# Side chains at the interface between a minibinder and LAMTOR3

The target was the Ragulator complex protein LAMTOR3 homolog from Neoptera, and the binder was a 65-residue minibinder.

Target sequence: MVDDLRKYLNHLLEKVNGLHCILITDRDGVPLVRAVTERAPPLALRPNFISTFGMATDQASKLGLGRNKTIISMYSSYQVVQMSKLPLVITFIGSDNCNTGHILSLESQIEPFLKDLEVVVADAP

Starting binder: SLNRYALEKYGRAFMEDDLDLTFLDYKVEKMGEYYVLVLKFENKKGEPRYMFVLLTEEQYRRLTQ

The predicted pose of the binder on its target:
Amino acid sequence: MVDDLRKYLNHLLEKVNGLHCILITDRDGVPLVRAVTERAPPLALRPNFISTFGMATDQASKLGLGRNKTIISMYSSYQVVQMSKLPLVITFIGSDNCNTGHILSLESQIEPFLKDLEVVVADAP
Amino acid sequence: SLNRYALEKYGRAFMEDDLDLTFLDYKVEKMGEYYVLVLKFENKKGEPRYMFVLLTEEQYRRLTQ
Repeated sequence: MVDDLRKYLNHLLEKVNGLHCILITDRDGVPLVRAVTERAPPLALRPNFISTFGMATDQASKLGLGRNKTIISMYSSYQVVQMSKLPLVITFIGSDNCNTGHILSLESQIEPFLKDLEVVVADAP
Repeated sequence: SLNRYALEKYGRAFMEDDLDLTFLDYKVEKMGEYYVLVLKFENKKGEPRYMFVLLTEEQYRRLTQ
């Protein structure tokens, strides 16, 4: 199950030009599944993305936008797209010129796997 | 594309020193075919930084009333 998802994520990294990393975490940033290429930027290995995600979701919540959100952050040489699929968070990291719309389309391709992964998280004592 | 619009209008750059961001303001914008909440933050150097929340059409309409 986790191995099948990781293999599928690696397949997606090969299909999307400029996509370097797909990370699935719980709401606290604990990694559950990680797929990276050799081109993943060094910052992709540092888990500070949760703080930036939380800052954006806090502001969006004050405006009444609900819990499931997609946040986009543009860094100097890459972009980060984070999707709240609570209790999970999906993080995509791609080059600055990676097609953002293509990244967004991956949501529906990954979503079927998330229900099985949510069960694993819920069963952890 | 969305990243092209964002880069041209708002600049391209969170940097490693973008810790401790302070929220300043927001606005709502249509970027091509996307409806976007643009969040403006300030880093500790006083430089503006932007994050984008995708909106549904209904959310966009509500925020632009």

The site centred on a target strand, whose T70 and I72 formed backbone hydrogen bonds with the binder's third strand. Beside it, the binder's sheet covered a target helix from T52 to L63. The binder's first helix lay against target M74 and T100, the loop after it ran past target Y75 and S76, and its second helix met target G64 and L65.

All structures here were predictions, and every change in binding was computed from them rather than measured. Each mutant was made from the best design so far, called the reference, and compared with it. Edited positions always belong to the binder.

## The paired strands and their surroundings

Mutant 1 changed L to Y at position 54, where leucine paired its backbone with target T70 and packed against target T70, I72 and L104. The modelled interface deteriorated. Tyrosine kept all those contacts, so they did not explain the loss, though its rigid ring may have fitted the space less well.

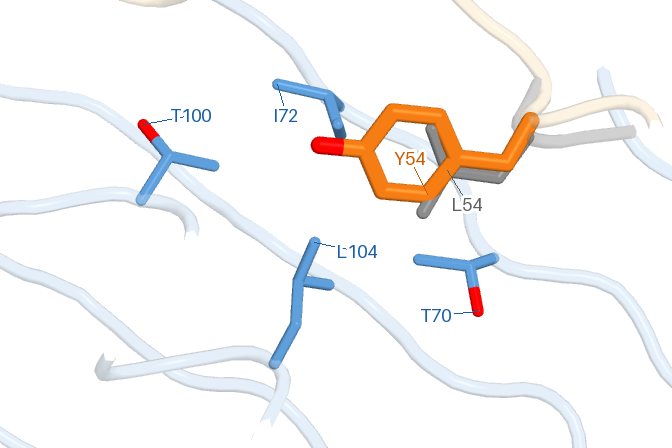
L to Y at position 54, with the old side chain in gray, the new one in orange, and target T70, I72, T100 and L104 in blue. Here and below, any dashes link polar atoms that lie close in one sampled model; the description keeps to bonds found in a majority of the models.

Mutant 2 combined R to P at position 12 with Y to F at position 34. The loop arginine had only grazed target M74, Y75 and S76, while the tyrosine, on the second strand, rested on target L104. The pair was predicted to be neutral and was not kept. Both replacements made the same contacts as before, suggesting that the tyrosine hydroxyl contributed little.

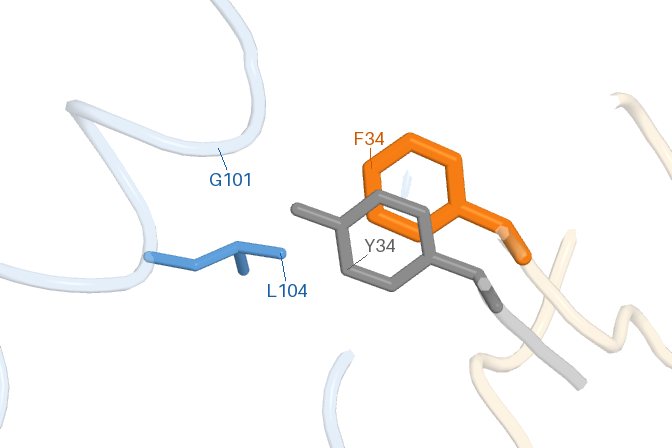
Y to F at position 34, beside target G101 and L104.

Mutant 3 changed R to Y at the lightly engaged position 12 and M to I at position 51, where methionine reached target T52, A56 and I71. The modelled interface held level. Binder Y12 brushed target M74, and I51 retained only target T52 as a packing partner. Methionine's longer reach seemed dispensable, at least in this combination.

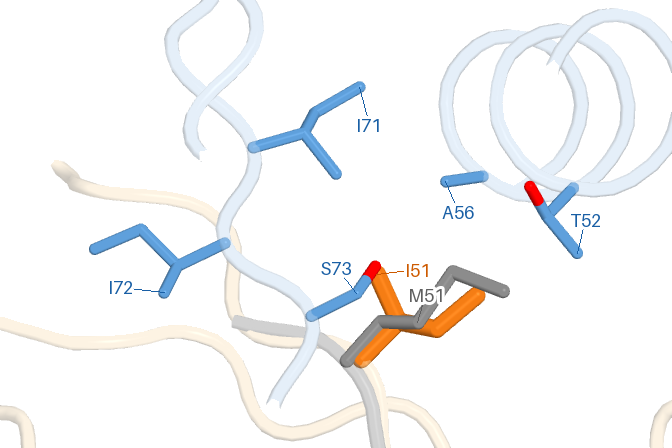
M to I at position 51, with target T52, A56, I71, I72 and S73.

Mutant 4 changed F to W at position 52, which met target I72 through both backbone hydrogen bonding and side-chain packing. The predicted effect was neutral. Tryptophan preserved both interactions and extended to target M74, so there appeared to be room for a larger ring but little reward for it.

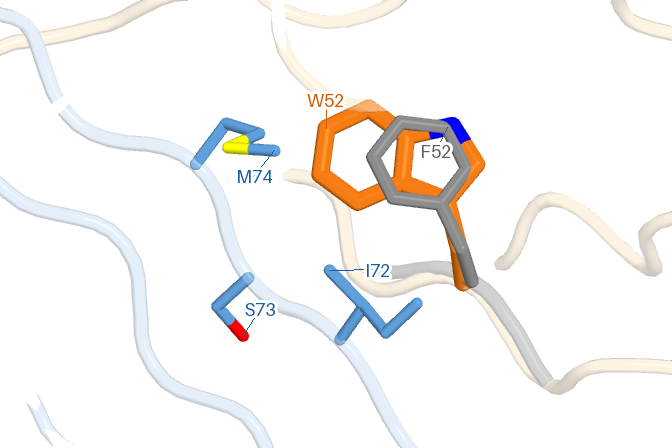
F to W at position 52, alongside target I72, S73 and M74.

Mutant 5 changed L to G at position 54, removing the side chain that lay among target T70, I72 and L104. This was predicted to be deleterious. The backbone bond to target T70 survived, but the packing vanished, and glycine also tends to destabilize strands. Taken with the tyrosine result, this suggested a preference for a medium-sized aliphatic side chain.

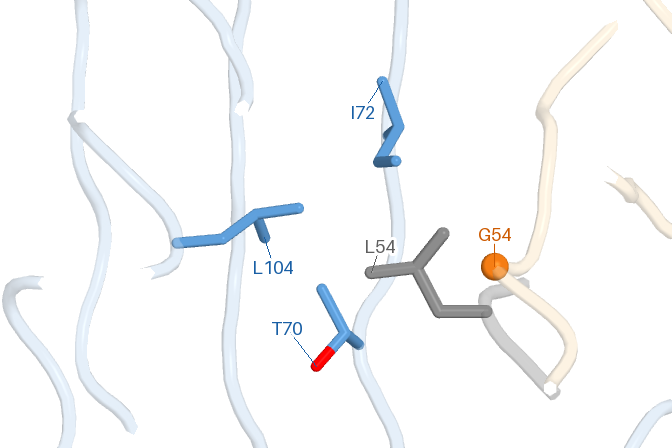
L to G at position 54, with target T70, I72 and L104.

## The long loop and the face of the sheet

Mutant 6 changed A to I at position 13, a loop residue resting against target S76. The modelled interface was essentially unchanged. Isoleucine left that serine and only skimmed target M74. Binder R12 gained a hydrogen bond to the target S76 backbone and a salt bridge to target D96, while binder E16 lost its bridge to target R46. These shifts may have cancelled out.

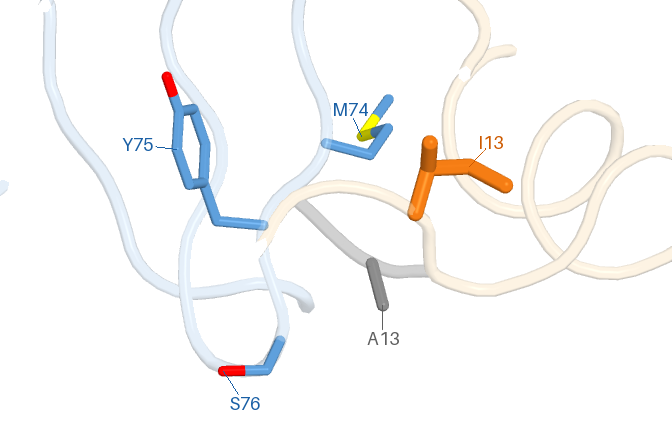
A to I at position 13, near target M74, Y75 and S76.

Mutant 7 paired L to F at position 39 with L to Y at position 54. The first leucine had touched target A56 and Q59, and the second target T70, I72 and L104. The predicted effect was negative. Binder F39 added target A60, but Y54 held only target I72 and lost its backbone bond. Since that tyrosine had been unfavorable alone, F39 could not be assigned the blame.

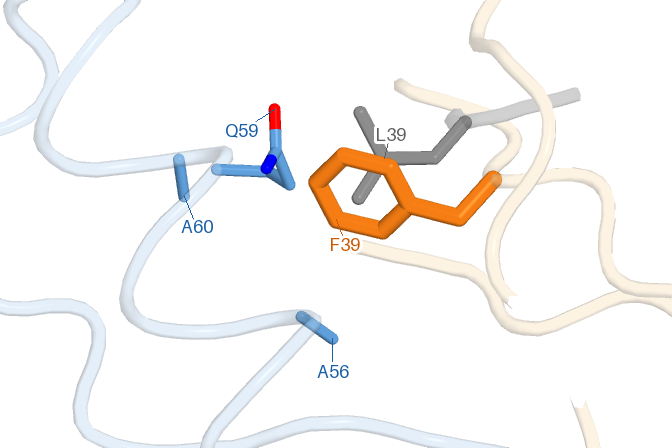
L to F at position 39, facing target A56, Q59 and A60.

Mutant 8 changed A to V at position 13 and L to P at position 55, which had contacted target S76 and L65, respectively. The modelled interface deteriorated. Valine made only glancing contact with the serine, and proline had no consistent partner. Lost packing or a constrained backbone just after the third strand could have been responsible, but the edits were not separated.

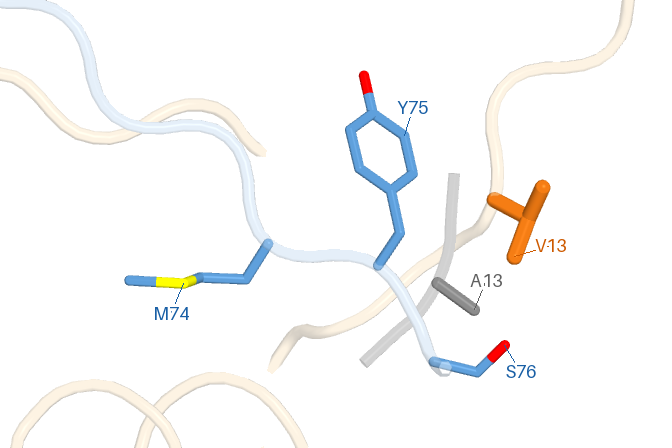
A to V at position 13, near target M74, Y75 and S76.

Mutant 9 changed F to P at position 52, in the strand segment bonded to and packed against target I72. It was predicted to be strongly deleterious. The binder could not be placed reliably, so no new contacts could be read. Proline lacks an amide hydrogen and probably disrupted the strand pairing that both phenylalanine and tryptophan supported.

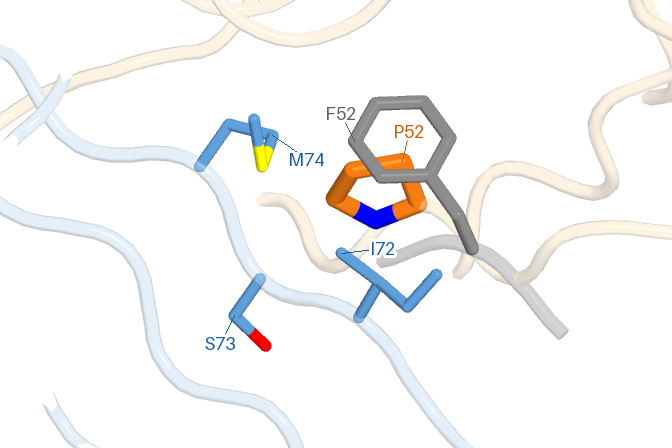
F to P at position 52, with target I72, S73 and M74.

Mutant 10 joined L to F at position 37 with Q to K at position 59. The leucine had sat against target A60 and L63, and the glutamine had touched target L65 and hydrogen-bonded to its backbone. The predicted effect was negative, and the binding geometry was too uncertain to interpret. Crowding by the ring and repulsion between the lysine and target K69 were both possible causes.

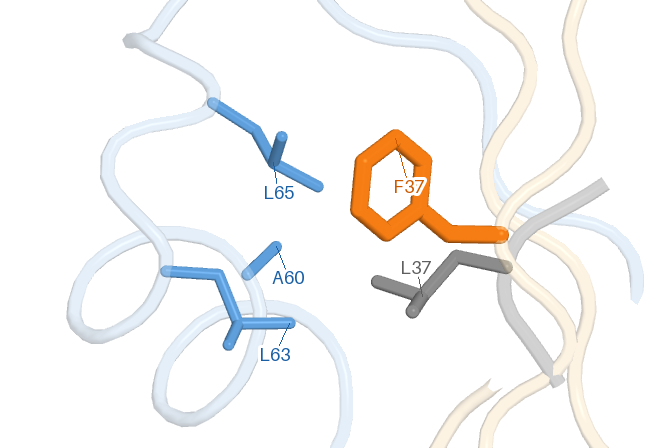
L to F at position 37, with target A60, L63 and L65.

Mutant 11, still built on the starting design, changed F to E at position 14. Phenylalanine had lain against target S73 and Y75, with a backbone hydrogen bond to target M74. The modelled interface improved greatly, and this mutant became the reference.

Glutamate exchanged those contacts for a hydrogen bond to target S76. Binder R12 and A13 both gained hydrogen bonds to that serine's backbone, while binder E16 lost its salt bridge to target R46. Replacing the bulky ring with a polar side chain probably let the loop settle into a more favorable arrangement.

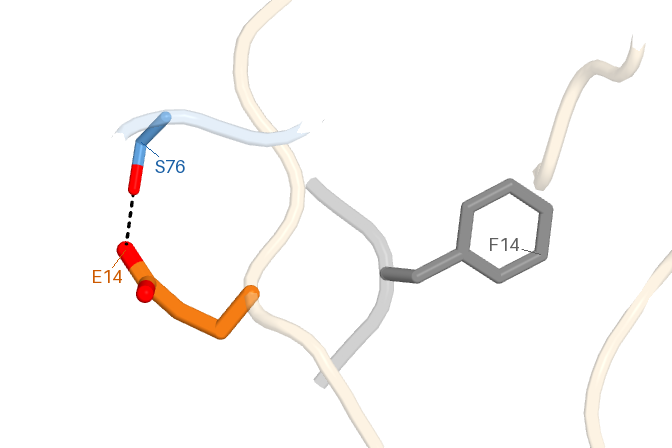
F to E at position 14 near target S76, with the old binder laid onto the new pose.

## The second helix and the third strand

Mutant 12 changed E to Q at position 16 and Q to E at position 59. In the reference, the former only brushed target L43 and F49, and the latter leaned on target L65. The pair was predicted to be beneficial, and both edits entered the reference. Binder Q16 remained marginal, whereas E59 kept its packing and formed a salt bridge with target K69. That charge pairing was the likelier explanation, although neither edit was tested alone.

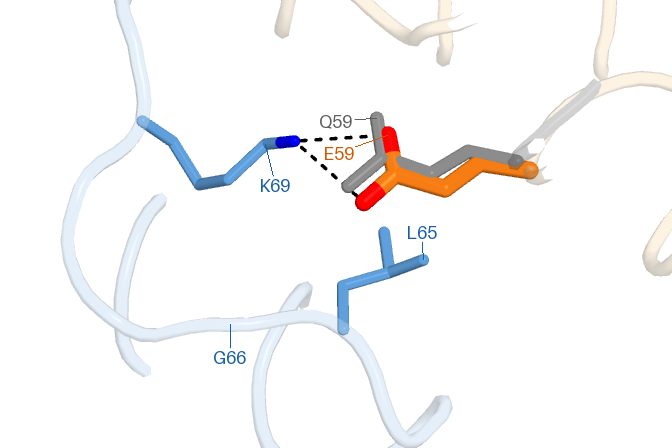
Q to E at position 59, with target L65, G66 and K69.

Mutant 13 changed Y to F at position 50, a third-strand residue that scarcely reached target S73. The predicted effect was neutral. Phenylalanine stayed just as peripheral, and despite added contacts farther along the strand, the hydroxyl seemed to matter little.

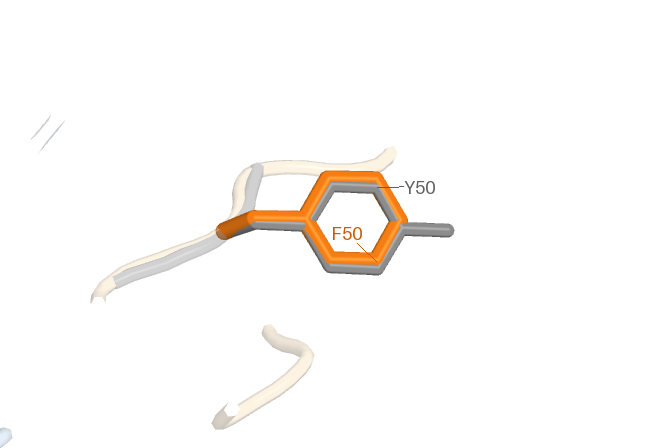
Y to F at position 50, with no target residue close enough to be drawn.

Mutant 14 changed R to F at position 62, where arginine hydrogen-bonded to the backbone of target G64. The modelled interface neither improved nor deteriorated. The ring settled against target G64 and L65, apparently trading a polar interaction for packing of similar worth.

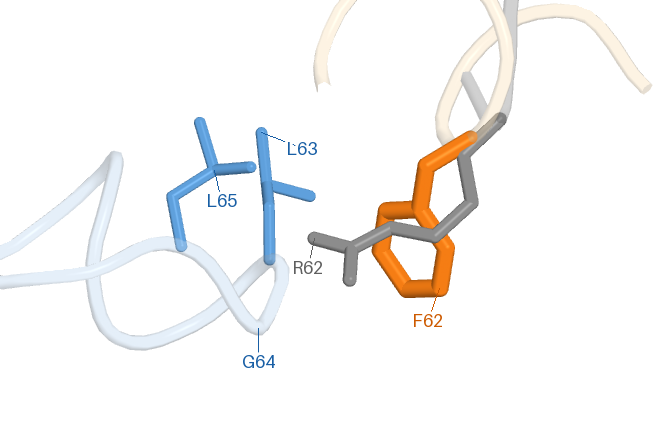
R to F at position 62, beside target L63, G64 and L65.

Mutant 15 repeated F to W at position 52 in the newer reference, where phenylalanine still paired with and covered target I72. It was again predicted to be neutral. Tryptophan added target S73 and M74, but binder L7 lost its contact with that methionine, so the packing may simply have been redistributed.

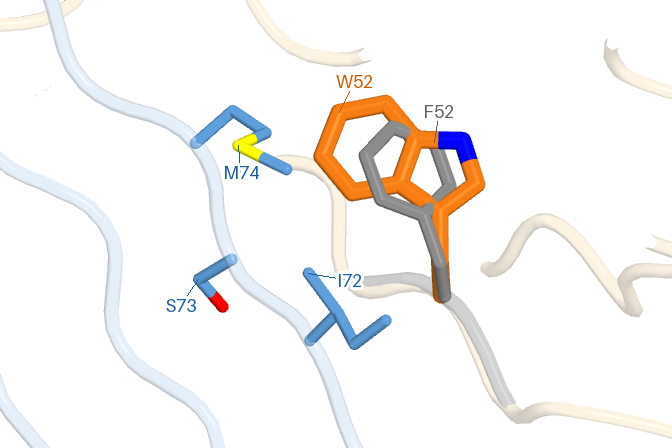
F to W at position 52, with target I72, S73 and M74.

## The first helix and the loop beyond it

Mutant 16 changed L to V at position 7 and E to D at position 14. The leucine had touched target M74 and Y75, and the glutamate had hydrogen-bonded to target S76. Together the edits had a neutral predicted effect and were not kept. Valine held only target M74, and aspartate lost the hydrogen bond, while binder R12 and A13 found new bonds to the target backbone. The earlier gain at position 14 therefore probably did not depend on glutamate's own hydrogen bond.

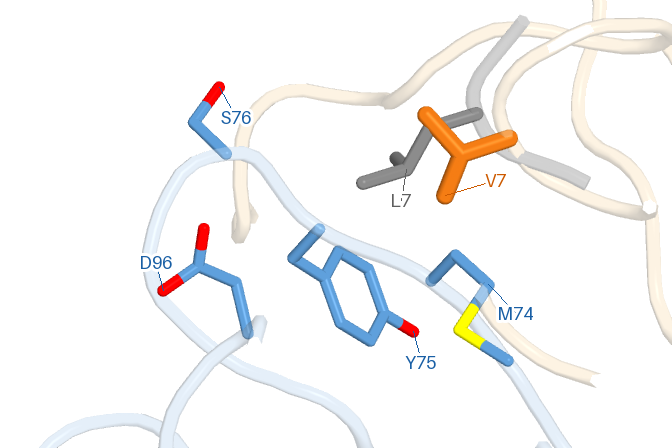
L to V at position 7, with target M74, Y75, S76 and D96.

Mutant 17 changed L to Q at position 21, a loop residue lying on target M55. The modelled interface stayed about the same. Glutamine maintained the contact, perhaps because its methylene groups supplied enough nonpolar surface.

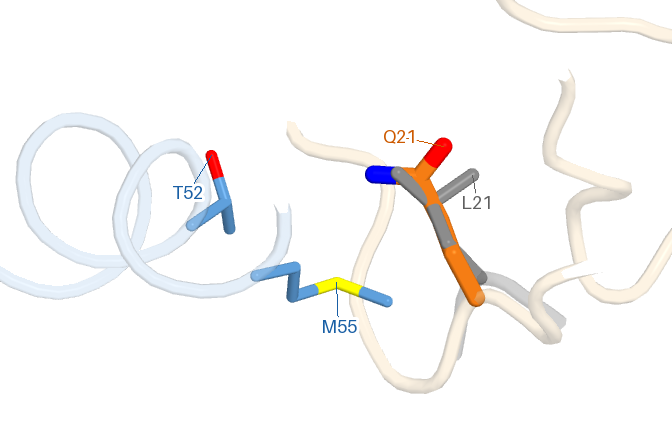
L to Q at position 21, near target T52 and M55.

Mutant 18 changed A to M at position 6, where alanine on the first helix touched target M74. The predicted effect was positive, and the mutant became the reference. Methionine spanned target I72 and M74, and binder N3 gained a hydrogen bond to the target T100 backbone. The long, flexible side chain likely covered this hydrophobic patch more fully, outweighing the loss of binder E14's hydrogen bond and of the third strand's packing against target I71.

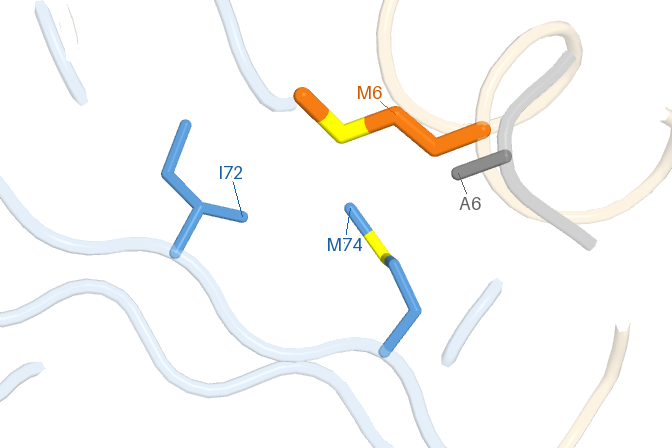
A to M at position 6, facing target I72 and M74.

## The whole interface

The best design carried F to E at position 14, E to Q at position 16, Q to E at position 59 and A to M at position 6. Its modelled interface was greatly improved over the start and was predicted with confidence.

Final binder: SLNRYMLEKYGRAEMQDDLDLTFLDYKVEKMGEYYVLVLKFENKKGEPRYMFVLLTEEEYRRLTQ

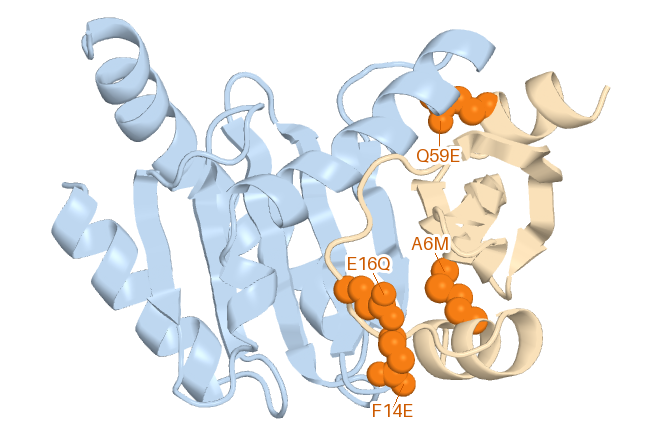
The final complex, with the target in pale blue, the binder in pale orange and the side chains that differ from the start as orange spheres.

The predictions favored a binder whose third strand paired with target T70 and I72, with an aromatic residue at position 52 and leucine at 54. Binder L37 and L39 covered the target helix and were retained, though neither was varied alone. Around this core, the preferred choices were a long hydrophobic side chain at position 6, an acidic residue in place of phenylalanine at 14 and, probably, a negative charge at 59 facing target K69.

Binder positions 12, 21, 34, 50, 51 and 62 tolerated the replacements tried, without predicted gain. The predictions disfavored proline at 52 most strongly, and also glycine or tyrosine at 54. Proline at 55, phenylalanine at 37 or 39 and lysine at 59 remained suspect, having appeared only in unfavorable pairs.